Substitutions in an antibody against an unannotated Actinomycetes protein

The antibody covers a largely helical surface on an unannotated protein from an Actinomycetes bacterium, where acidic side chains lie beside isoleucines, with basic residues on another helix nearby. All structures and binding outcomes here come from computer prediction rather than measurement.

Target sequence, possibly a single domain: MDIDAVTGDRRAAASIQIETRGALNDVDEIAGIPGVDLLFVGPLDLSYALGIPRQFDHPEFLDALDTVITAGRKAGVPTGILAPTVDAARAYRARGFQFIALSSDSVLLATTIQASVAALTADEQ

Starting heavy and light variable domains: VH: QVQLQQSGAELARPGASVKLSCKASGYTFTDHGMQWLKQRPGQGLEWIGAIFISANLPKFTQKFKDKATLTADKSSTTAYMQLSSLASEDSAVYYCARRRPKDKAFAYWGQGTTLTVSS VL: QAVVTQESALTTSPGETVTLTCRSSTGAVTDDHYANWVQEKPDHLFTGLIGGTSTRLPGVPARFSGSLIGDKAALIITGAQTEDEAIYFCALHYGGAWVFGGGTKLTVL

Predicted complex (target, then binder):
């Protein structure tokens, strides 16, 4: 959602979410609209829109990411994506995304799982 | 099959407004934007702009940004173009068209709506 | 501010190969311009022929092909037919906007 709603409601109208098949199909033209400052991908929603939910290694999903990155480059508009882990963030940056948002929920879950595994392993009696 | 059915001919006076429609069928309406074009007699085609329906975003050339308003109604799968402050140079045939995503081909065309602006 | 320029008119004969060209005022036409070719026949009947420089649309006769030739986009009609007499428009994509050429009137005698 719009960060401005939390910190002072500056619309992220300049940030366009590419999370539907229609937005993906139109991304080159959308990137050219004056005032569009960022093309942002929510990978979960995009995967559902493509009919391959949660299949983030699927060739169609990766092709869609490349389509967005290419559209942004041609228009001089940066591209961003949500990453659930540091490893995903590295992969997305290497692919060409300039803005990587790390999910705080994903970080908390990973930390909790690691702590739980460590506790369980230490208690093997 | 994809079909684009445009509204009928319009006769208007200078200074009036007119709203043209383009009814789409044969595909998922929100998966594709709708293009609008103008053709005056003896002149070529002129791209007015598009409405990117899923994002609910219009785009216009600079020439048309204060002349045209592009909207769409998802429930009726109809795109609209309103032309305001009509003048004689607005007399033309107006087309809606839909493109294919990857090759961007203008593959599907409406039959055109003739607008005549006369005093 | 881009201008797309086409021949105003060309004449050919049935069975001949004719090439229509499409020039950009901004420099060489590339695949990033997604060159389009559209046919207009009488009573404002528009038919898409080619998109993405060279991709022929379904139902378009095989005699129509698109390519880049030098710094221009080209529509090539190999073995022109009398029914190919029409006006042919090209369009080029410029960062989210489209510019159409003035059209080429093809006469087939």
């Amino acid at each position: 959602m719009d960060i401005d709603a939390v910190t002072g409601d500056r619309r992220a109208a300049a940030s366009i979410q590419i999370e539907t098949r229609g937005a993906l199909n139109d991304v080159d033209e959308i990137a050219g609209i004056p005032g569009v400052d960022l093309l942002f991908v929510g990978p979960l929603d995009l995967s559902y829109a493509l009919g391959i939910p949660r299949q983030f290694d699927h060739p169609e999903f990766l092709d869609a990411l490349d389509t967005v990155i290419t559209a942004g480059r041609k228009a001089g508009v940066p591209t961003g994506i949500l990453a659930p882990t540091v490893d995903a963030a590295r992969a997305y940056r290497a692919r060409g995304f300039q803005f990587i948002a790390l999910s705080s929920d994903s970080v908390l879950l990973a930390t909790t799982i690691q702590a739980s595994v460590a506790a369980l392993t230490a208690d093997e009696q | 099959q994809v079909q684009l059915q445009q509204s009928g001919a319009e006769l208007a006076r200078p200074g009036a407004s007119v709203k043209l429609s383009c009814k789409a069928s044969g595909y998922t309406f929100t998966d594709h934007g709708m293009q609008w074009l103008k053709q005056r007699p003896g002149q070529g085609l002129e791209w007015i702009g598009a409405i990117f329906i899923s994002a609910n975003l219009p785009k216009f050339t600079q020439k048309f940004k204060d002349k045209a308003t592009l909207t769409a109604d998802k429930s009726s799968t109809t795109a609209y173009m309103q032309l305001s402050s009509l003048a004689s140079e607005d007399s033309a045939v107006y087309y809606c068209a839909r493109r294919r995503p990857k090759d961007k081909a203008f593959a599907y065309w409406g039959q055109g709506t003739t607008l005549t602006v006369s005093s | 501010q881009a201008v797309v320029t086409q021949e105003s008119a060309l004449t050919t004969s049935p069975g001949e190969t004719v090439t229509l060209t499409c020039r950009s005022s901004t420099g060489a036409v590339t695949d990033d311009h997604y060159a389009n070719w559209v046919q207009e026949k009488p009573d404002h009947l528009f038919t898409g022929l080619i998109g993405g420089t060279s991709t022929r649309l379904p139902g378009v006769p095989a005699r129509f092909s698109g390519s880049l030739i030098g710094d221009k986009a080209a529509l090539i009609i190999t073995g022109a037919q009398t029914e190919d007499e029409a006006i042919y428009f090209c369009a080029l994509h410029y960062g989210g906007a489209w510019v159409f050429g003035g059209g080429t009137k093809l006469t087939v005698l």

Numbering runs sequentially along each chain. Antibody residues are marked heavy or light, and unmarked residues belong to the target. Each candidate is built on the running best, initially the starting design, and compared with it.

I only have budget for candidates that improve binding. Does heavy F52E + heavy S54I + light H93N qualify?

Prediction: It doesn't; binding goes down. In CDR-H2, heavy F52 lies against D26, E29, I30 and I33. Glutamate gives up E29 and I33 and, despite a hydrogen bond to the A23 backbone, brings negative charge close to D26. Heavy I54 cannot make serine's hydrogen bond to T20, and light N93 loses a faint contact with D28 and E29. Charge repulsion and the missing bond may both contribute.

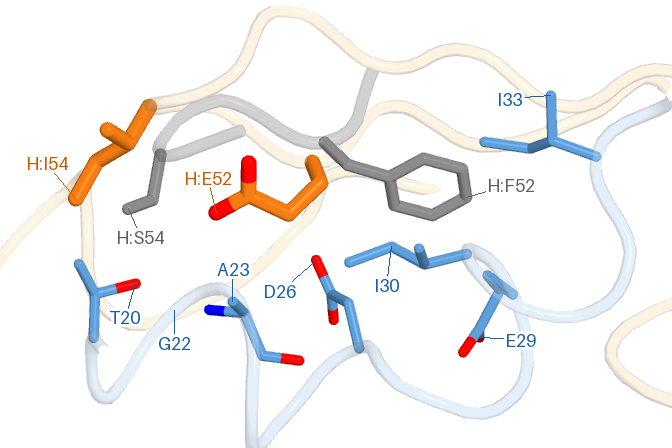
Heavy F52E + heavy S54I near T20, D26, E29 and I30, with old side chains gray, new ones orange and target residues blue. Each close-up shows one of several predicted models, with close polar atoms joined by dashes; the text follows the consensus of the predictions, so the two can differ.

Should I prioritize heavy D31A + light Y34F when choosing which binders to make?

Prediction: No; binding falls sharply. Heavy D31 in CDR-H1 rests against R21 and hydrogen-bonds to N25 through the backbone, while light Y34 in CDR-L1 hydrogen-bonds to K74. Both substitutions remove polar groups, but the candidate has no reliable modelled placement, so the cause stays open.

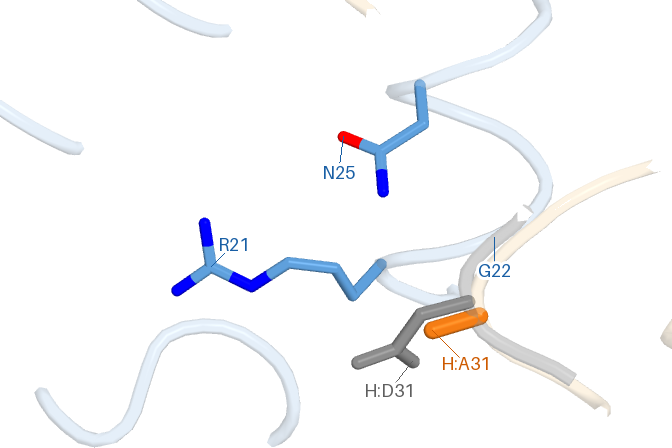
Heavy D31A beside R21, G22 and N25.

Would heavy G33K + heavy I53H help or hurt the interaction with the target?

Prediction: Hurt, badly. Heavy G33 makes a backbone hydrogen bond to D26, which heavy I53 only grazes. The new complex is too uncertain to read, though lysine may simply not fit where glycine sits so close.

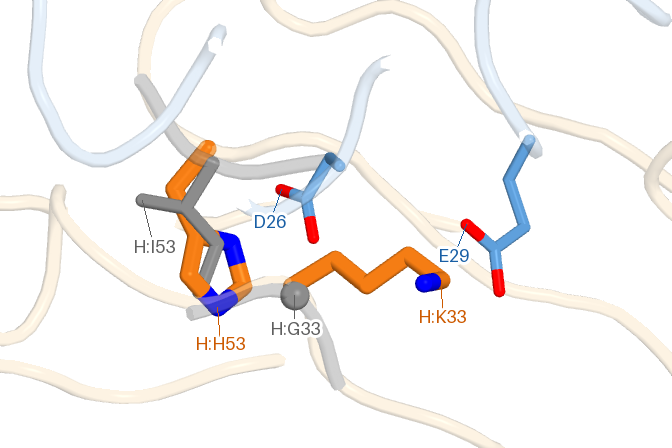
Heavy G33K + heavy I53H laid onto the earlier design's pose, near D26 and E29.

Does light D32E strengthen or weaken the complex?

Prediction: It does neither. Both acids form a salt bridge with K74, whose flexible side chain presumably accommodates the extra length.

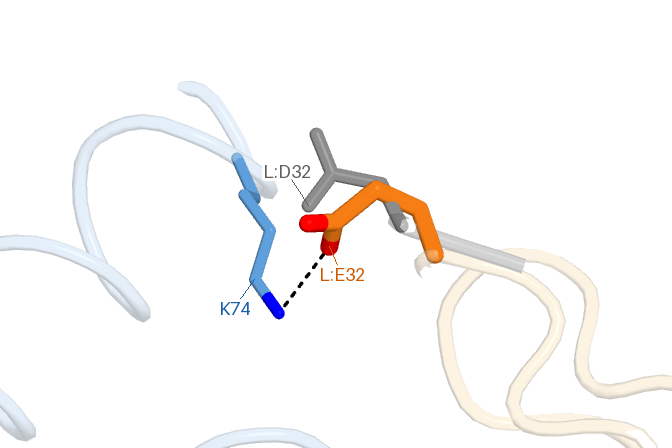
Light D32E beside K74.

Does the heavy D31Q candidate bind less well than the running best?

Prediction: Yes, less well. The backbone bond to N25 survives, but the packing against R21 goes, as do the hydrogen bonds from heavy S54 to T20 and light Y34 to K74. Heavy S54 bonds to the A23 backbone instead. Contact with R21 may help seat the antibody.

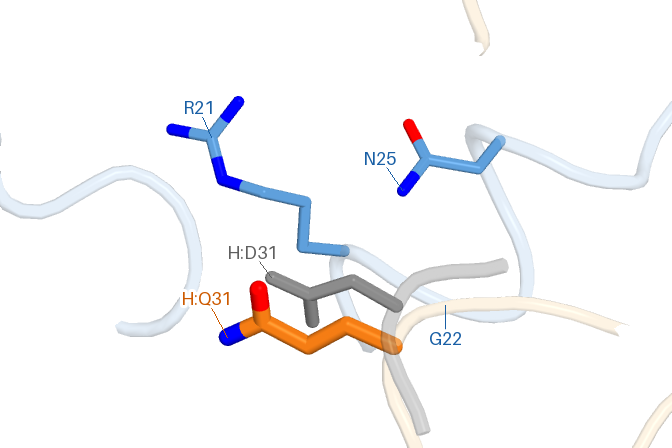
Heavy D31Q beside R21, G22 and N25.

If only improved binders are worth making, does heavy F52N qualify?

Prediction: It doesn't; binding drops steeply. Asparagine hydrogen-bonds to D26 and the G22 backbone and still meets I30, but leaves E29 and I33. The new bonds may not repay the cost of burying a polar group beside isoleucine.

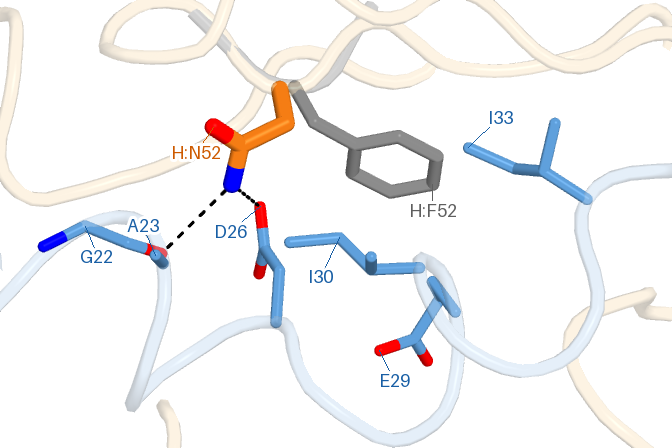
Heavy F52N among G22, D26, E29, I30 and I33.

Should light G95A get priority?

Prediction: No particular reason; binding is about unchanged. In CDR-L3, glycine and alanine alike only brush G32, so the added methyl group seems to reach nothing useful.

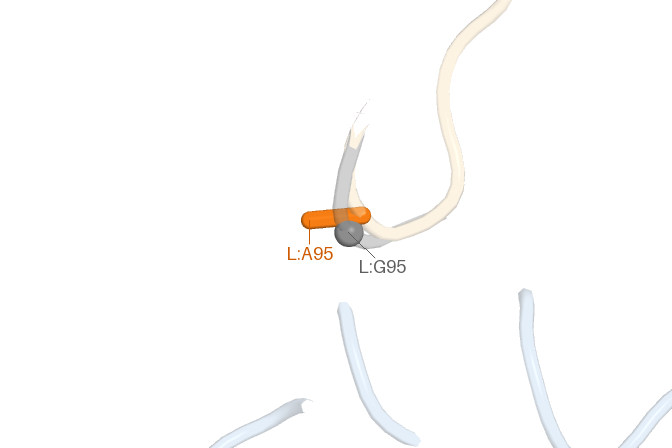
Light G95A, with no target residue close enough to be drawn.

Would light G95V help or hurt?

Prediction: Help. Valine reaches A75, making a nonpolar contact that glycine and alanine lack, which probably explains the gain. Elsewhere, E29 trades its salt bridge with heavy K104 for a hydrogen bond with light W98. Light G95V joins the running best.

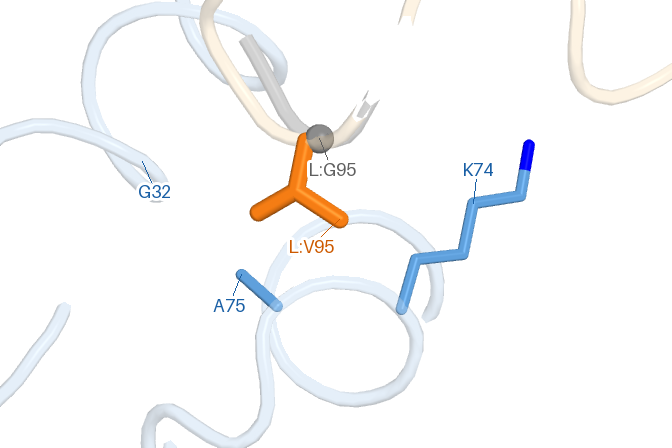
Light G95V near G32, K74 and A75.

Does heavy R99H make the complex stronger or weaker?

Prediction: Neither, really. This CDR-H3 position exchanges its salt bridge with E29 for a hydrogen bond, while light Y34 and light H93 gain contacts with D28. These may offset the lost charge pairing. The running best keeps arginine.

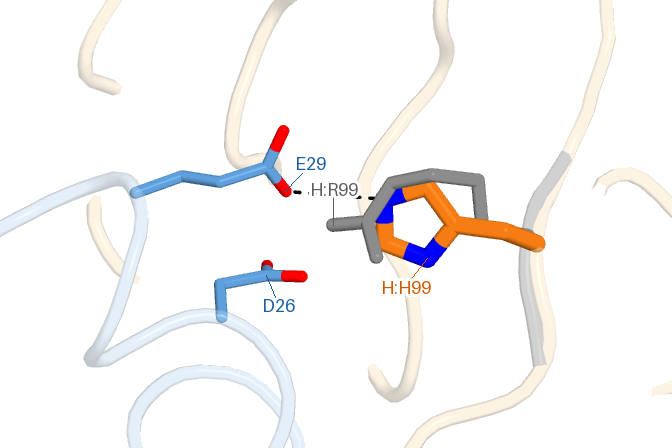
Heavy R99H near D26 and E29.

Does heavy F52A + heavy P58T bind less well than the running best?

Prediction: No, it binds better. Alanine keeps contact with D26 and I30 while releasing E29 and I33, and heavy T58 skims I33 just as proline does. Heavy Q35 now hydrogen-bonds to E29 in place of light W98, and heavy K59 settles against G32. K74 loses its salt bridge with light D32 and its bond with light Y34, but gains a backbone hydrogen bond with light D32. A small nonpolar residue may let the loop seat better, although neither substitution is tested alone. Both are carried forward.

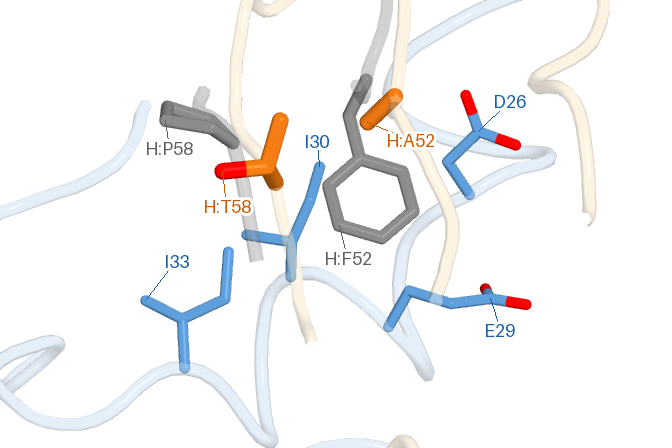
Heavy F52A + heavy P58T near D26, E29, I30 and I33.

On a budget reserved for improvements, does heavy D31T + heavy L57F + heavy T58G make the cut?

Prediction: It doesn't; binding goes far down. Threonine, like glutamine, holds N25 but loses R21. Heavy L57 nestles among I16, I30 and I33, whereas phenylalanine lies along E29, G32, I33 and P34, and heavy G58 makes no lasting contact. The bond from heavy S54 to T20 also goes. Leaving the isoleucine cluster is one plausible cost among several.

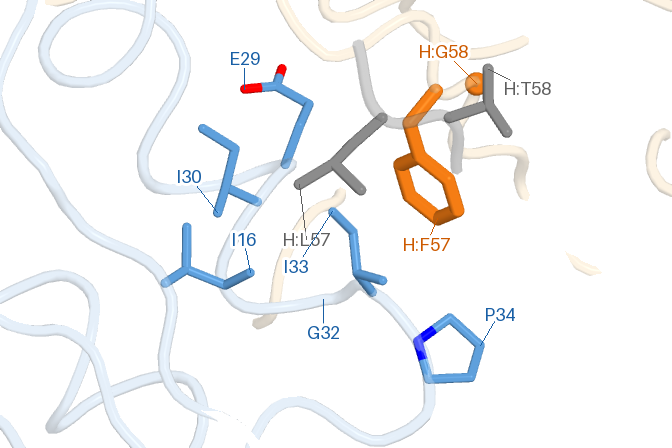
Heavy L57F + heavy T58G near I16, I30, I33 and P34.

Should I prioritize heavy S54F + heavy T58S + light V95L?

Prediction: No; binding falls a long way. Phenylalanine touches T20 but cannot hydrogen-bond to it, and heavy S58 remains marginal to I33. Leucine replaces valine's packing on A75 with several glancing contacts. K74 regains its earlier salt bridge and hydrogen bond, apparently too little to compensate.

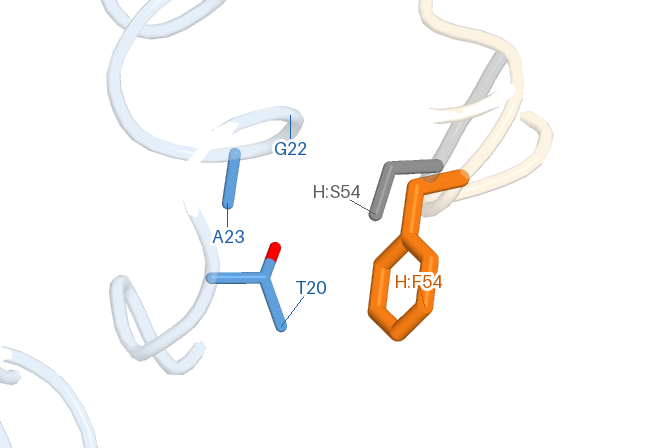
Heavy S54F beside T20, G22 and A23.

Would heavy G33V help or hurt the interaction?

Prediction: Hurt, severely. Valine presses against D26 and E29, and the backbone bond to D26 disappears. Neighboring heavy residues lose contacts with R21, I30 and T20, suggesting that the side chain wedges the loops away from the helix.

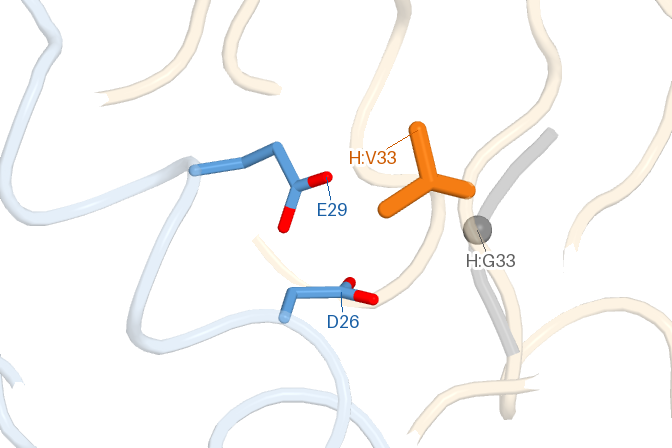
Heavy G33V against D26 and E29.

Does heavy A52K + heavy R99K strengthen or weaken the complex?

Prediction: It weakens it greatly. The substitutions replace the alanine against D26 and I30 and the arginine paired with E29. No trustworthy structure emerges, so blame cannot be assigned, though a long, charged residue beside I30 is a reasonable suspect.

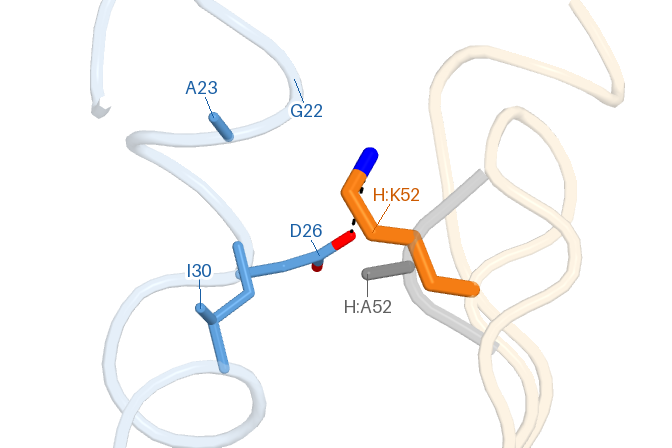
Heavy A52K near G22, A23, D26 and I30.

Does heavy D31H + heavy T58W + light Y34W bind less well than the running best?

Prediction: No, about as well. Histidine preserves both the R21 packing and the N25 bond, so negative charge seems dispensable there. Heavy W58 only grazes the target. Light W34 packs against D28 and K74 more closely than tyrosine does, but light H93 loses D28. The running best stands.

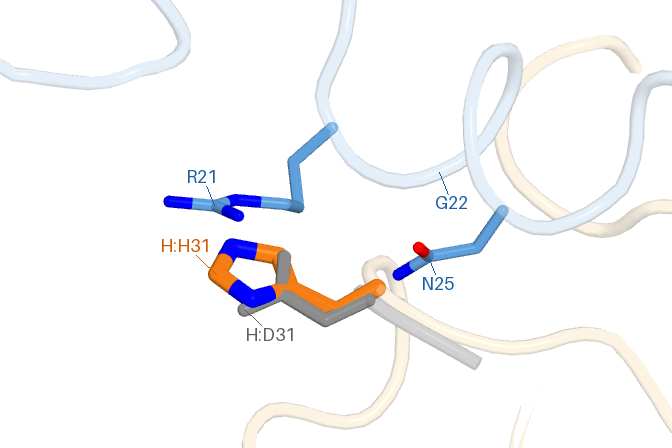
Heavy D31H beside R21, G22 and N25.

If I pay only for better binding, does heavy S54D + heavy A55L + heavy N56D qualify?

Prediction: It qualifies; binding goes up. Aspartate at heavy 54 keeps the hydrogen bond to T20 and the contact with G22, and adds packing against T20. Heavy A55 scarcely reaches I30, while leucine rests on A23. Heavy 56 stays off the target with either residue. The extra packing plausibly helps, though the credit cannot be divided. All three are kept.

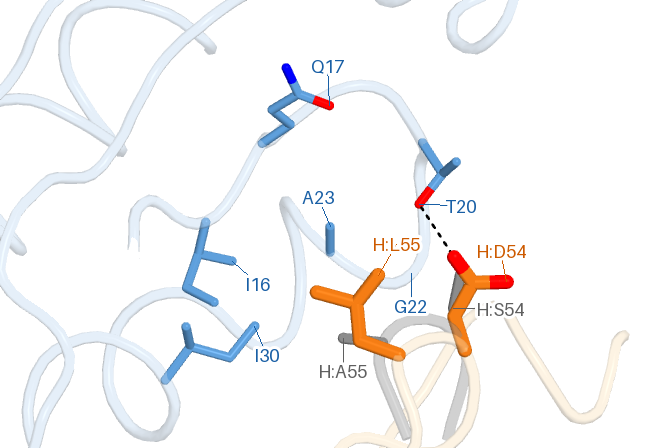
Heavy S54D + heavy A55L near T20, G22, A23 and I30.

That candidate is the best overall, with a confidently modelled interface and far better predicted binding than the start. It carries heavy F52A + heavy S54D + heavy A55L + heavy N56D + heavy P58T + light G95V.

Final sequences: VH: QVQLQQSGAELARPGASVKLSCKASGYTFTDHGMQWLKQRPGQGLEWIGAIAIDLDLTKFTQKFKDKATLTADKSSTTAYMQLSSLASEDSAVYYCARRRPKDKAFAYWGQGTTLTVSS VL: QAVVTQESALTTSPGETVTLTCRSSTGAVTDDHYANWVQEKPDHLFTGLIGGTSTRLPGVPARFSGSLIGDKAALIITGAQTEDEAIYFCALHYVGAWVFGGGTKLTVL

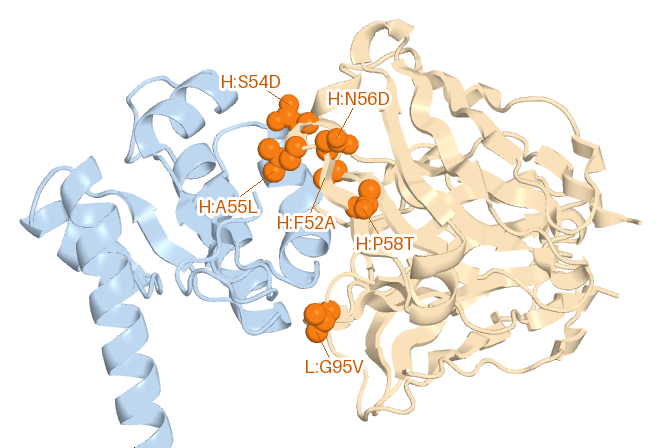
The whole final complex, with the target pale blue, the binder pale orange and side chains that differ from the start as orange spheres.

The predictions favor a close fit along the helix from R21 to I30: glycine at heavy 33 to bond with D26, and alanine at heavy 52, paired with threonine at heavy 58. Heavy 31 does best with aspartate or histidine against R21, and heavy 54 with a small polar side chain that hydrogen-bonds to T20. Leucines at heavy 55 and 57 cover A23 and the isoleucine cluster, and valine at light 95 fits A75.

Around these, heavy K104 pairs with D28, heavy 99 offers E29 an arginine or histidine, and an acid at light 32 faces R73 and K74. The predictions count against bulk at heavy 33 and polar or charged residues at heavy 52. Large nonpolar residues at heavy 54, phenylalanine at heavy 57 and leucine at light 95 also look unfavorable, though each appears only alongside other substitutions.